# Design review: a minibinder against the bL9 ribosomal protein

The binder covers a surface of two different characters. One part is a helix lined with tyrosine, asparagine and arginine, together with the loops beside it. The other, further along the chain, is a strand rich in histidine with charged loop residues nearby. The target is the large ribosomal subunit protein bL9 from Actinomycetes, and the binder is a 94-residue minibinder. Structures and outcomes alike were computed, not measured: each stated change in binding is a structure prediction model's judgement of that variant's interface.

Target sequence: MKLILTADVDNLGAPGDTVEVKDGYGRNYLLPRGLAIVASRGAQKQVEGIRRAQEARRVRDLDHANELKQAIEGLSAVSLSVKTAGTGKLFGSVTQSDVAAAIKAAGGPVIDKRSIELPKSHIKSTGKHTIAVHLHPDVTAKFDLQVDAAAS

Starting binder sequence: SKYAKLVKEAVESEDAKEGFSRILKLIQSIDDYYEAESIIHSYMYEFFNLDDVEKMKKHYEFFKANADKLENKFPAEELEELVKTLKNGVEENQ

A model of the two together, with the target as the first chain:
């Protein structure tokens, strides 16, 4: 099956690339997930234009990700206040939404909350926690989140 | 990607259970969603390039049985679609 990629697919190629794959892979995985389109004579004639447009977007997206990283890592204080049980333990845990809001409140950029990596143990106590933000496959920002007890 | 060789070797393992266990542990060790997604792309590529229907069936069954162990990496709806994708691959080659 001959396809044109519309996304980066590891082991296969980049947007605009024409690839030949097993029919089952194309039909059951690439096409239903919107990662490729069926190659046609008309689509093949547009391959160079697709490649140029996507390469310009890739360069712009990487530059933008680096700008977001610098903005996040340049923040002097990122904090949020939460309700506690009086021992420094939280009634719940800090969510990705809470962290995204704290970044914005500190003067940082608006980011997709799904890009925020929380510690595997979750944030269940007050104090300083190191947070990673995955802005691009090649760009990760890291910062310290201060979690404070709210006045009861 | 840097995981493609590891995924290929795991899928090519003569012991499909051992091979799948290596894929599962690899995905579980990755904190970044986009890196974990790239492992899934490589796994699906290698799965659909298998010439052995019994091995395909074992990978489907192992993935289905262990999908809940990936819920901290991927949305449940995405895991359900991946299970369906593997099932379709097995059925088309029977």
């Amino acid at each position: 099956m001959k396809l044109i990629l519309t996304a980066d697919v590891d082991n296969l190629g980049a947007p605009g690339d024409t690839v030949e794959v097993k029919d089952g892979y194309g039909r059951n995985y690439l096409l239903p997930r919107g990662l490729a389109i069926v190659a046609s004579r008309g689509a093949q004639k547009q391959v160079e234009g697709i490649r140029r447009a996507q390469e310009a977007r890739r360069v712009r997206d990487l530059d933008h990700a680096n700008e977001l990283k610098q903005a996040i890592e340049g923040l002097s204080a990122v904090s949020l206040s939460v309700k506690t049980a009086g021992t420094g333990k939280l009634f719940g845990s800090v969510t990705q939404s809470d962290v995204a809001a704290a970044i914005k409140a500190a003067g940082g950029p608006v980011i997709d909350k799904r890009s925020i990596e929380l510690p595997k143990s979750h944030i269940k106590s007050t104090g300083k926690h190191t947070i990673a933000v995955h802005l691009h496959p090649d760009v990760t920002a890291k910062f310290d989140l201060q979690v404070d007890a709210a006045a009861s | 990607s840097k995981y493609a060789k590891l995924v290929k070797e795991a899928v090519e393992s003569e012991d499909a259970k051992e091979g799948f266990s290596r894929i599962l542990k690899l995905i579980q060790s990755i904190d970044d969603y986009y890196e974990a997604e790239s492992i899934i792309h490589s796994y699906m590529y290698e799965f659909f390039n298998l010439d052995d229907v019994e091995k395909m069936k074992k990978h489907y069954e192992f993935f289905k049985a262990n999908a809940d162990k990936l819920e901290n990496k991927f949305p449940a709806e995405e895991l359900e679609e991946l299970v369906k994708t593997l099932k379709n691959g097995v059925e088309e080659n029977q």

In the starting design, binder helix 3 did much of the work. Its F48 lay against G24, Y25 and N28 of the target, M44 against Y29, and Y45 against Y25, while H41 hydrogen-bonded to Y29. On helix 5, T85 touched N28 and Y29, and E92 formed a salt bridge with R27. At the other end, the binder's D31 paired with K120 of the target but sat close to the like-charged E117, and D32 hydrogen-bonded to H134. Each mutant below was built on the working design, meaning the best one so far.

1. The first mutant carried E78D and E92K, both on binder helix 5. The modelled interaction became far weaker, and the working design stayed as it was. E92 had held a salt bridge with the target's R27 and a hydrogen bond to N28, while E78 had only grazed R33. The mutant gave no reliable pose, so its new contacts are unknown. Lysine at 92 would bring a positive charge towards R27, which probably hurt, but the milder E78D was not tested apart from it.

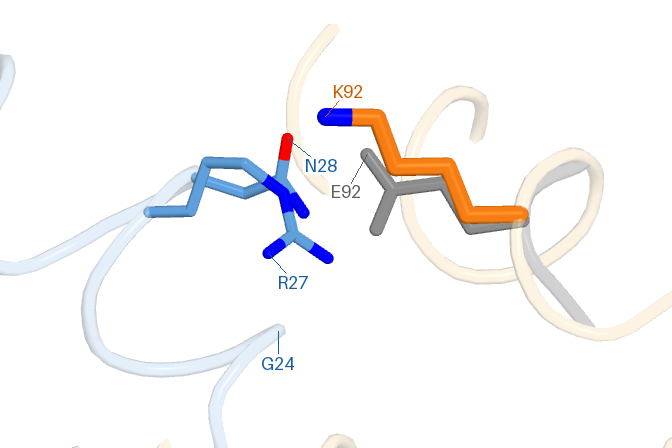
Binder mutation E92K, laid onto the earlier design's pose, near target residues G24, R27 and N28 (old side chain gray, new one orange, target blue). Here and below, any dashes link polar atoms that lie close in one sampled model; the text follows the consensus of the predictions, so the two can differ.

2. The next mutant combined D32S, in the loop before helix 3, with T85V on helix 5. The predicted interaction grew stronger, and the mutant became the working design. S32 still touched the target's H134 but lost the hydrogen bond D32 had made there. V85 kept the contacts of T85 with N28 and Y29. Nearby, the binder's Y33 now met R114, and Y34 met L135 and hydrogen-bonded to its backbone. These added contacts may account for the gain, though the pair does not show which mutation brought it.

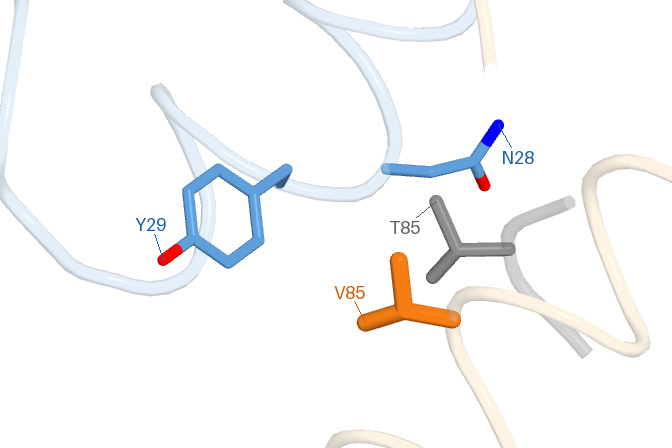
Binder mutation T85V beside target residues N28 and Y29.

3. Y33F and Y34H changed two neighbours at the start of helix 3. Predicted binding was essentially unchanged, and the working design was kept. F33 still lay against the target's R114 but no longer reached S115. H34 kept only P137, where Y34 had also touched L135 and H136 and hydrogen-bonded to the backbone of L135. S32 lost H134 as well, and the backbone hydrogen bond from N72 to Q96 disappeared. So many lost contacts would suggest a weaker interface, and the contacts do not explain why none was predicted.

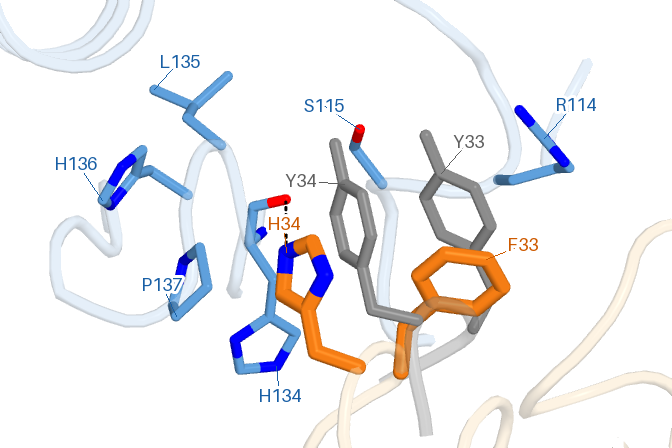
Binder mutations Y33F and Y34H near target residues R114, S115, H134, L135, H136 and P137.

4. Another mutant paired Y34F with S42V, both on helix 3. The modelled interaction strengthened, and this became the working design. F34 gave up the hydrogen bond of Y34 to the backbone of L135, but lay against H134, L135, H136 and P137. V42 exchanged the hydrogen bond of S42 to N11 for contact with D10. Elsewhere, binder residues S1 and S38 lost hydrogen bonds to D10, while I40 gained contact with Y29. A plausible reason for the gain is that a nonpolar ring suits L135 and P137, but S42V came with it and its share is unknown.

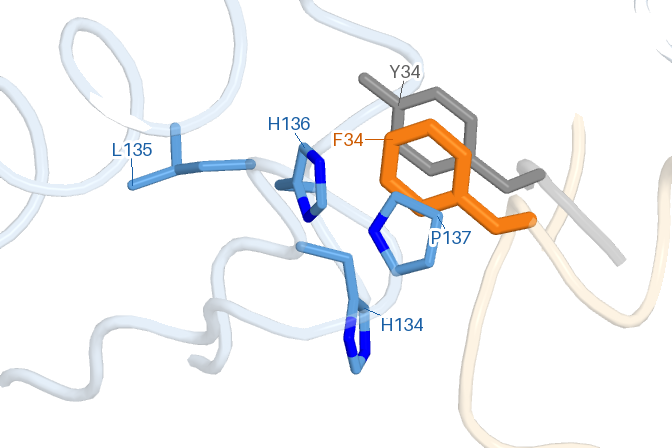
Binder mutation Y34F against target residues H134, L135, H136 and P137.

5. F48V, on helix 3, was combined with F74S, in the loop before helix 5. Predicted binding fell sharply, and the mutant was set aside. F48 had filled the space beside G24, Y25 and N28 of the target, whereas F74 had only brushed Q96. No dependable pose came out, so the replacement contacts cannot be described. The smaller valine, with no aromatic ring to offer Y25, probably left this site poorly filled, although F74S may have contributed.

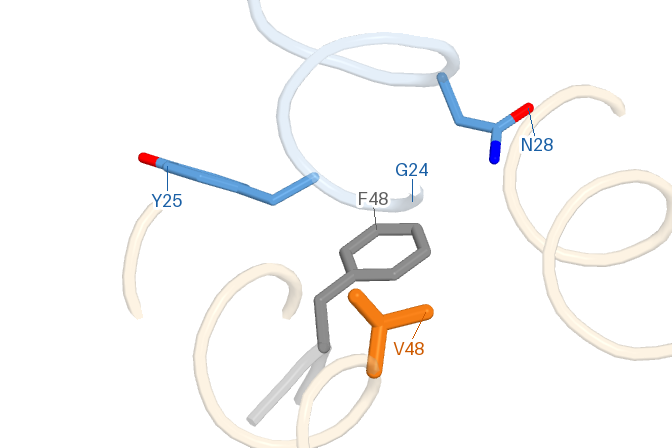
Binder mutation F48V, laid onto the earlier design's pose, near target residues G24, Y25 and N28.

6. P75V, in the loop before helix 5, was joined by N88D on that helix. The modelled interaction neither gained nor lost appreciably, and the working design stood. V75 kept the contact of P75 with the target's R114 but lost those with Q96 and K113. The salt bridge from the binder's E77 to K113 also went, while D31 again touched E117. D88 grazed N28 just as N88 had. The interface evidently did not depend much on the contacts around K113.

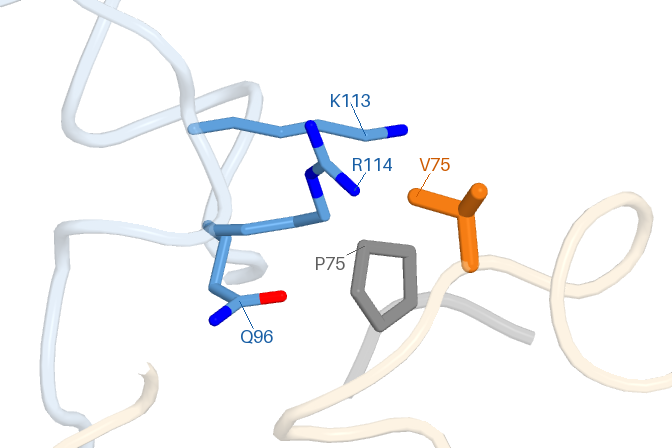
Binder mutation P75V near target residues Q96, K113 and R114.

7. The following mutant put charge at two places, with S32R in the loop and M44K on helix 3. Its predicted interaction was far weaker, and the working design was retained. S32 had rested against the target's H134, and M44 against Y25 and Y29. The mutant had no trustworthy pose, so where the new side chains went is unknown. A likely reason is that lysine placed a charge where an uncharged side chain had met two aromatic rings, but the larger, charged R32 could equally have done harm.

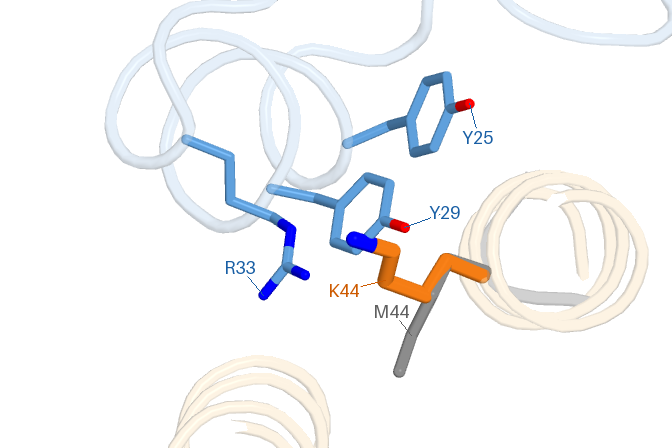
Binder mutation M44K, laid onto the earlier design's pose, near target residues Y25, Y29 and R33.

8. Y33P and V42S were made together on helix 3, the second restoring the serine of the starting design. The predicted interaction became stronger, and the mutant was adopted as the working design. Y33 had touched and hydrogen-bonded to the target's R114; P33 touched H134 instead. S42 merely grazed N11, where V42 had lain against D10. The binder's S38 regained its hydrogen bond to D10, and the backbone of E71 gained one to R114, but I40 lost Y29 and the backbone of Q28 lost K120. With gains and losses so mixed, the contacts do not settle the cause or divide the credit.

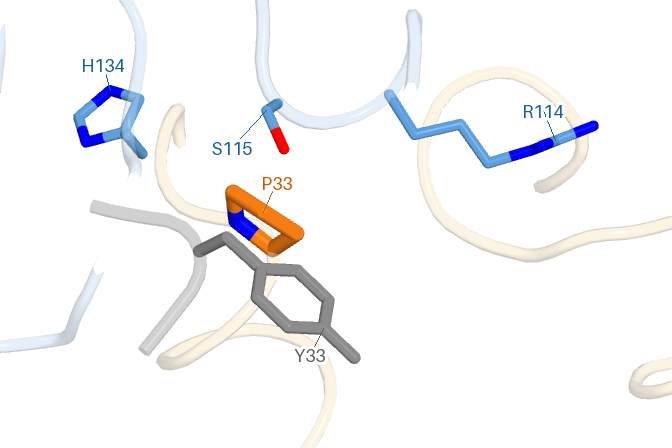
Binder mutation Y33P near target residues R114, S115 and H134.

9. L50I, in the loop after helix 3, was paired with V85T on helix 5. Predicted binding held level, and the working design remained. Residue 50 had no lasting contact with the target in either form. T85 touched N28 and Y29, just as V85 had, and N49 picked up contact with K22. Threonine and valine are similar in size, which probably explains why either one fitted at 85.

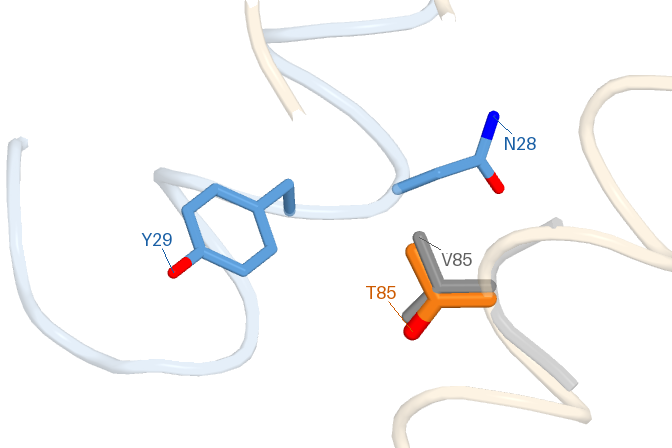
Binder mutation V85T beside target residues N28 and Y29.

10. V85T appeared again, this time with E92D. There was no real change in the modelled interaction, and the working design was kept. T85 once more kept both N28 and Y29. D92 preserved the salt bridge with the target's R27 and the hydrogen bond to N28. Aspartate is shorter than glutamate but has the same negative charge, and that charge is probably what R27 calls for.

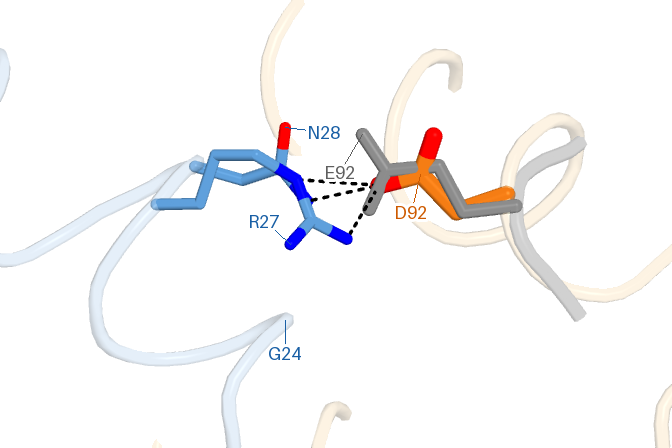
Binder mutation E92D near target residues G24, R27 and N28.

11. F34S and E46G both fell on helix 3. The predicted interaction weakened severely, and the working design was left alone. F34 had lain along H134, L135, H136 and P137, and S34 held none of them. E46 had only grazed N11, and G46 did not touch the target. The binder's S32 and P33 also came away from H134, and S38 lost its hydrogen bond to D10. Serine is small and polar, so it probably could not replace the ring's nonpolar contact, though E46G cannot be cleared by this mutant alone.

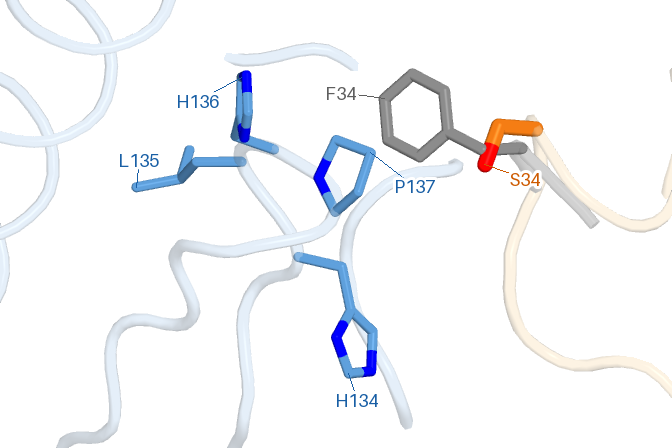
Binder mutation F34S near target residues H134, L135, H136 and P137.

12. S38Q, on helix 3, was tested with D51R in the loop that follows. Predicted binding was about the same, and the working design did not change. The longer Q38 side chain hydrogen-bonded to the backbone of the target's D8 and D10, where S38 had a single hydrogen bond to D10. Residue 51 had no steady contact before or after, although D51 had paired with K22 in the starting design. The extra hydrogen bonding brought no predicted benefit.

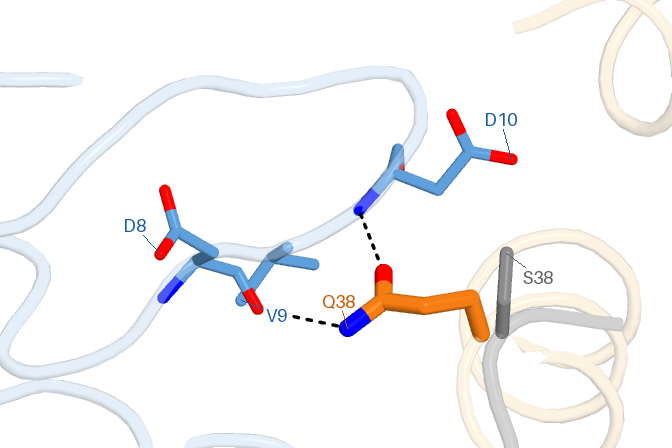
Binder mutation S38Q near target residues D8, V9 and D10.

13. S32F, in the loop, came with N49S at the end of helix 3. The modelled interaction was much weaker, and the mutant was dropped. F32 still touched the target's H134, and S49 still grazed K22, so neither mutated site lost its partner. The disturbance was next door: P33 shifted from H134 to R114, F34 lost L135, and the backbone of F74 lost its hydrogen bond to R114. The bulk of phenylalanine at 32 may have displaced these neighbours.

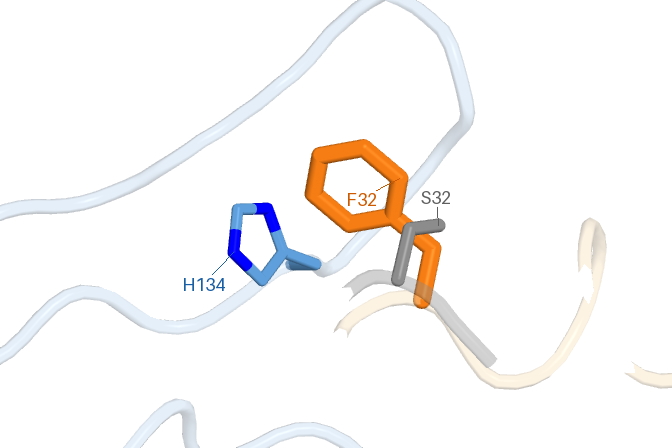
Binder mutation S32F beside target residue H134.

14. Y45S, on helix 3, was joined with N88R on helix 5. The predicted interaction stayed level, and the working design was unchanged. S45 kept contact with the target's Y25 despite losing the aromatic ring, and R88 grazed N28 as N88 had. The large side chain at 45 therefore appeared dispensable.

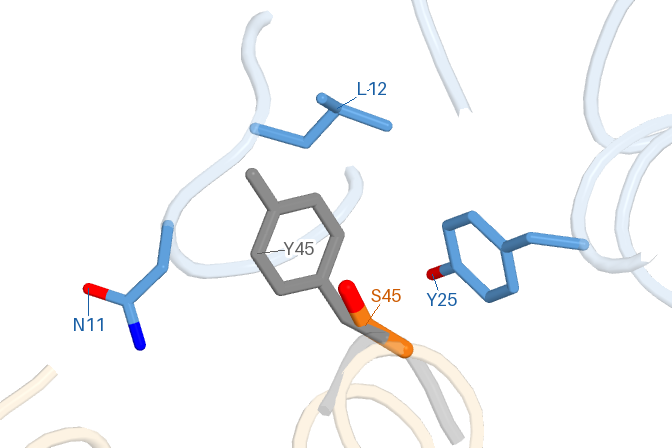
Binder mutation Y45S near target residues N11, L12 and Y25.

15. The next pair was F34E on helix 3 and N88Y on helix 5. Predicted binding dropped steeply, and the working design was kept. E34 held none of the four residues from H134 to P137 that F34 had covered, and the binder's S32 and P33 lost H134 too. Y88 still only brushed N28. A charged side chain is a poor substitute for a nonpolar ring beside L135 and P137, which is the likelier cause.

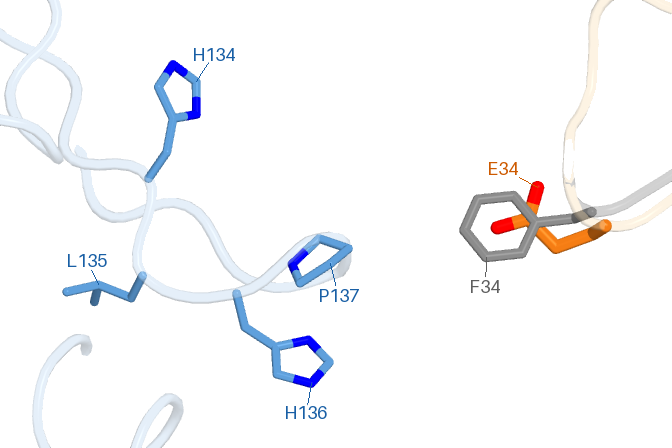
Binder mutation F34E near target residues H134, L135, H136 and P137.

16. F34S returned, now with A76D on helix 5. Once again the modelled interaction was far weaker, and the working design stood. S34 lost the whole stretch from H134 to P137, and P33 left H134. A76 had only skimmed R114, and D76 made no lasting contact. Backbone hydrogen bonds from the binder's E71 and F74 to R114 vanished, while E81 gained a salt bridge with R33. That new charge pair did not make up for the losses, of which the missing ring was probably the most important.

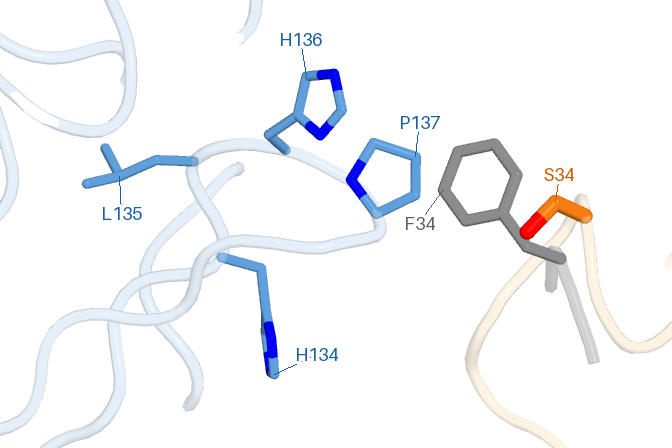
Binder mutation F34S, made alongside A76D, near target residues H134, L135, H136 and P137.

17. S1V, at the start of the chain, was combined with L82V on helix 5. The predicted interaction was weaker, and the working design was retained. S1 had lain against the target's D10, but V1 only grazed D10 and N11. L82 had rested against Y29, whereas V82 merely skimmed R33, and the salt bridge from E78 to R33 was lost. Valine's smaller size may have cost the contact with Y29, but the two mutations cannot be separated.

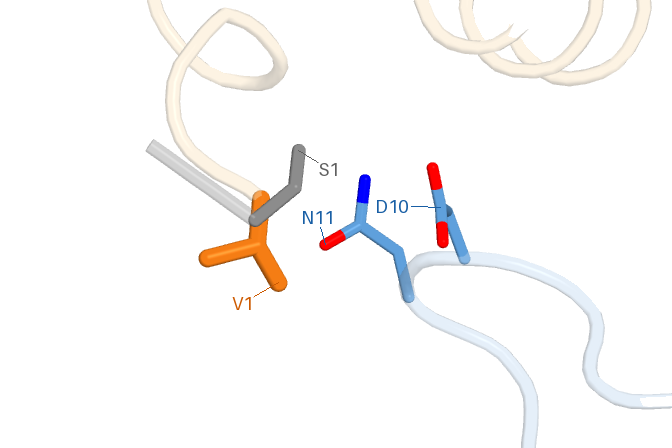
Binder mutation S1V near target residues D10 and N11.

The best design overall was the one adopted with Y33P and V42S. It differs from the start by D32S, Y33P, Y34F and T85V, and its modelled interaction is far stronger than the starting design's.

Final binder sequence: SKYAKLVKEAVESEDAKEGFSRILKLIQSIDSPFEAESIIHSYMYEFFNLDDVEKMKKHYEFFKANADKLENKFPAEELEELVKVLKNGVEENQ

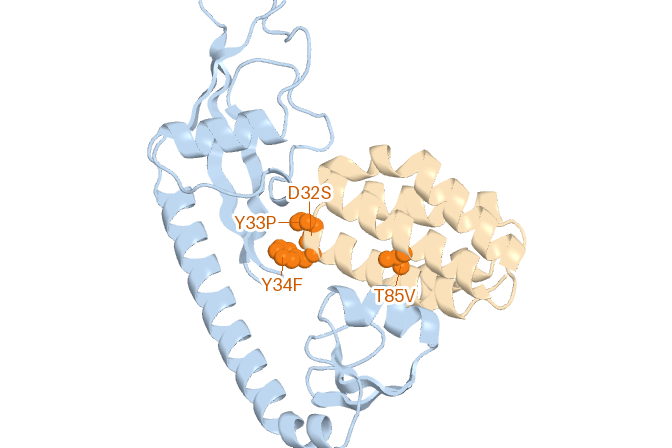
The whole final complex, with the target in pale blue, the binder in pale orange and the side chains that differ from the start as orange spheres.

What this target wants from a binder, as far as the predictions show, is a nonpolar aromatic side chain at 34, lying along H134 to P137. Serine there, in two different pairings, and glutamate, in a third, all went with large predicted losses. The neighbouring position 32 favors a small residue: serine served well, while phenylalanine and arginine each appeared in much weaker mutants. Proline at 33 belongs to the best design, but its own share of the gain is unproven.

Against the tyrosine-bearing helix, the predictions favor keeping a large aromatic residue at 48 and an uncharged one at 44, although each was tested only once and with a partner. Position 92 needs an acid facing R27; glutamate and aspartate did equally well, and lysine came with a large loss. Leucine at 82 and serine at 1 are worth keeping, with the doubt that they were changed together.

Other positions leave room. Valine and threonine looked interchangeable at 85, and single changes at 38, 45 and 75 went with no predicted change. Above all, the predictions advise against polar or charged replacements at 34, a positive charge at 92, and bulk at 32.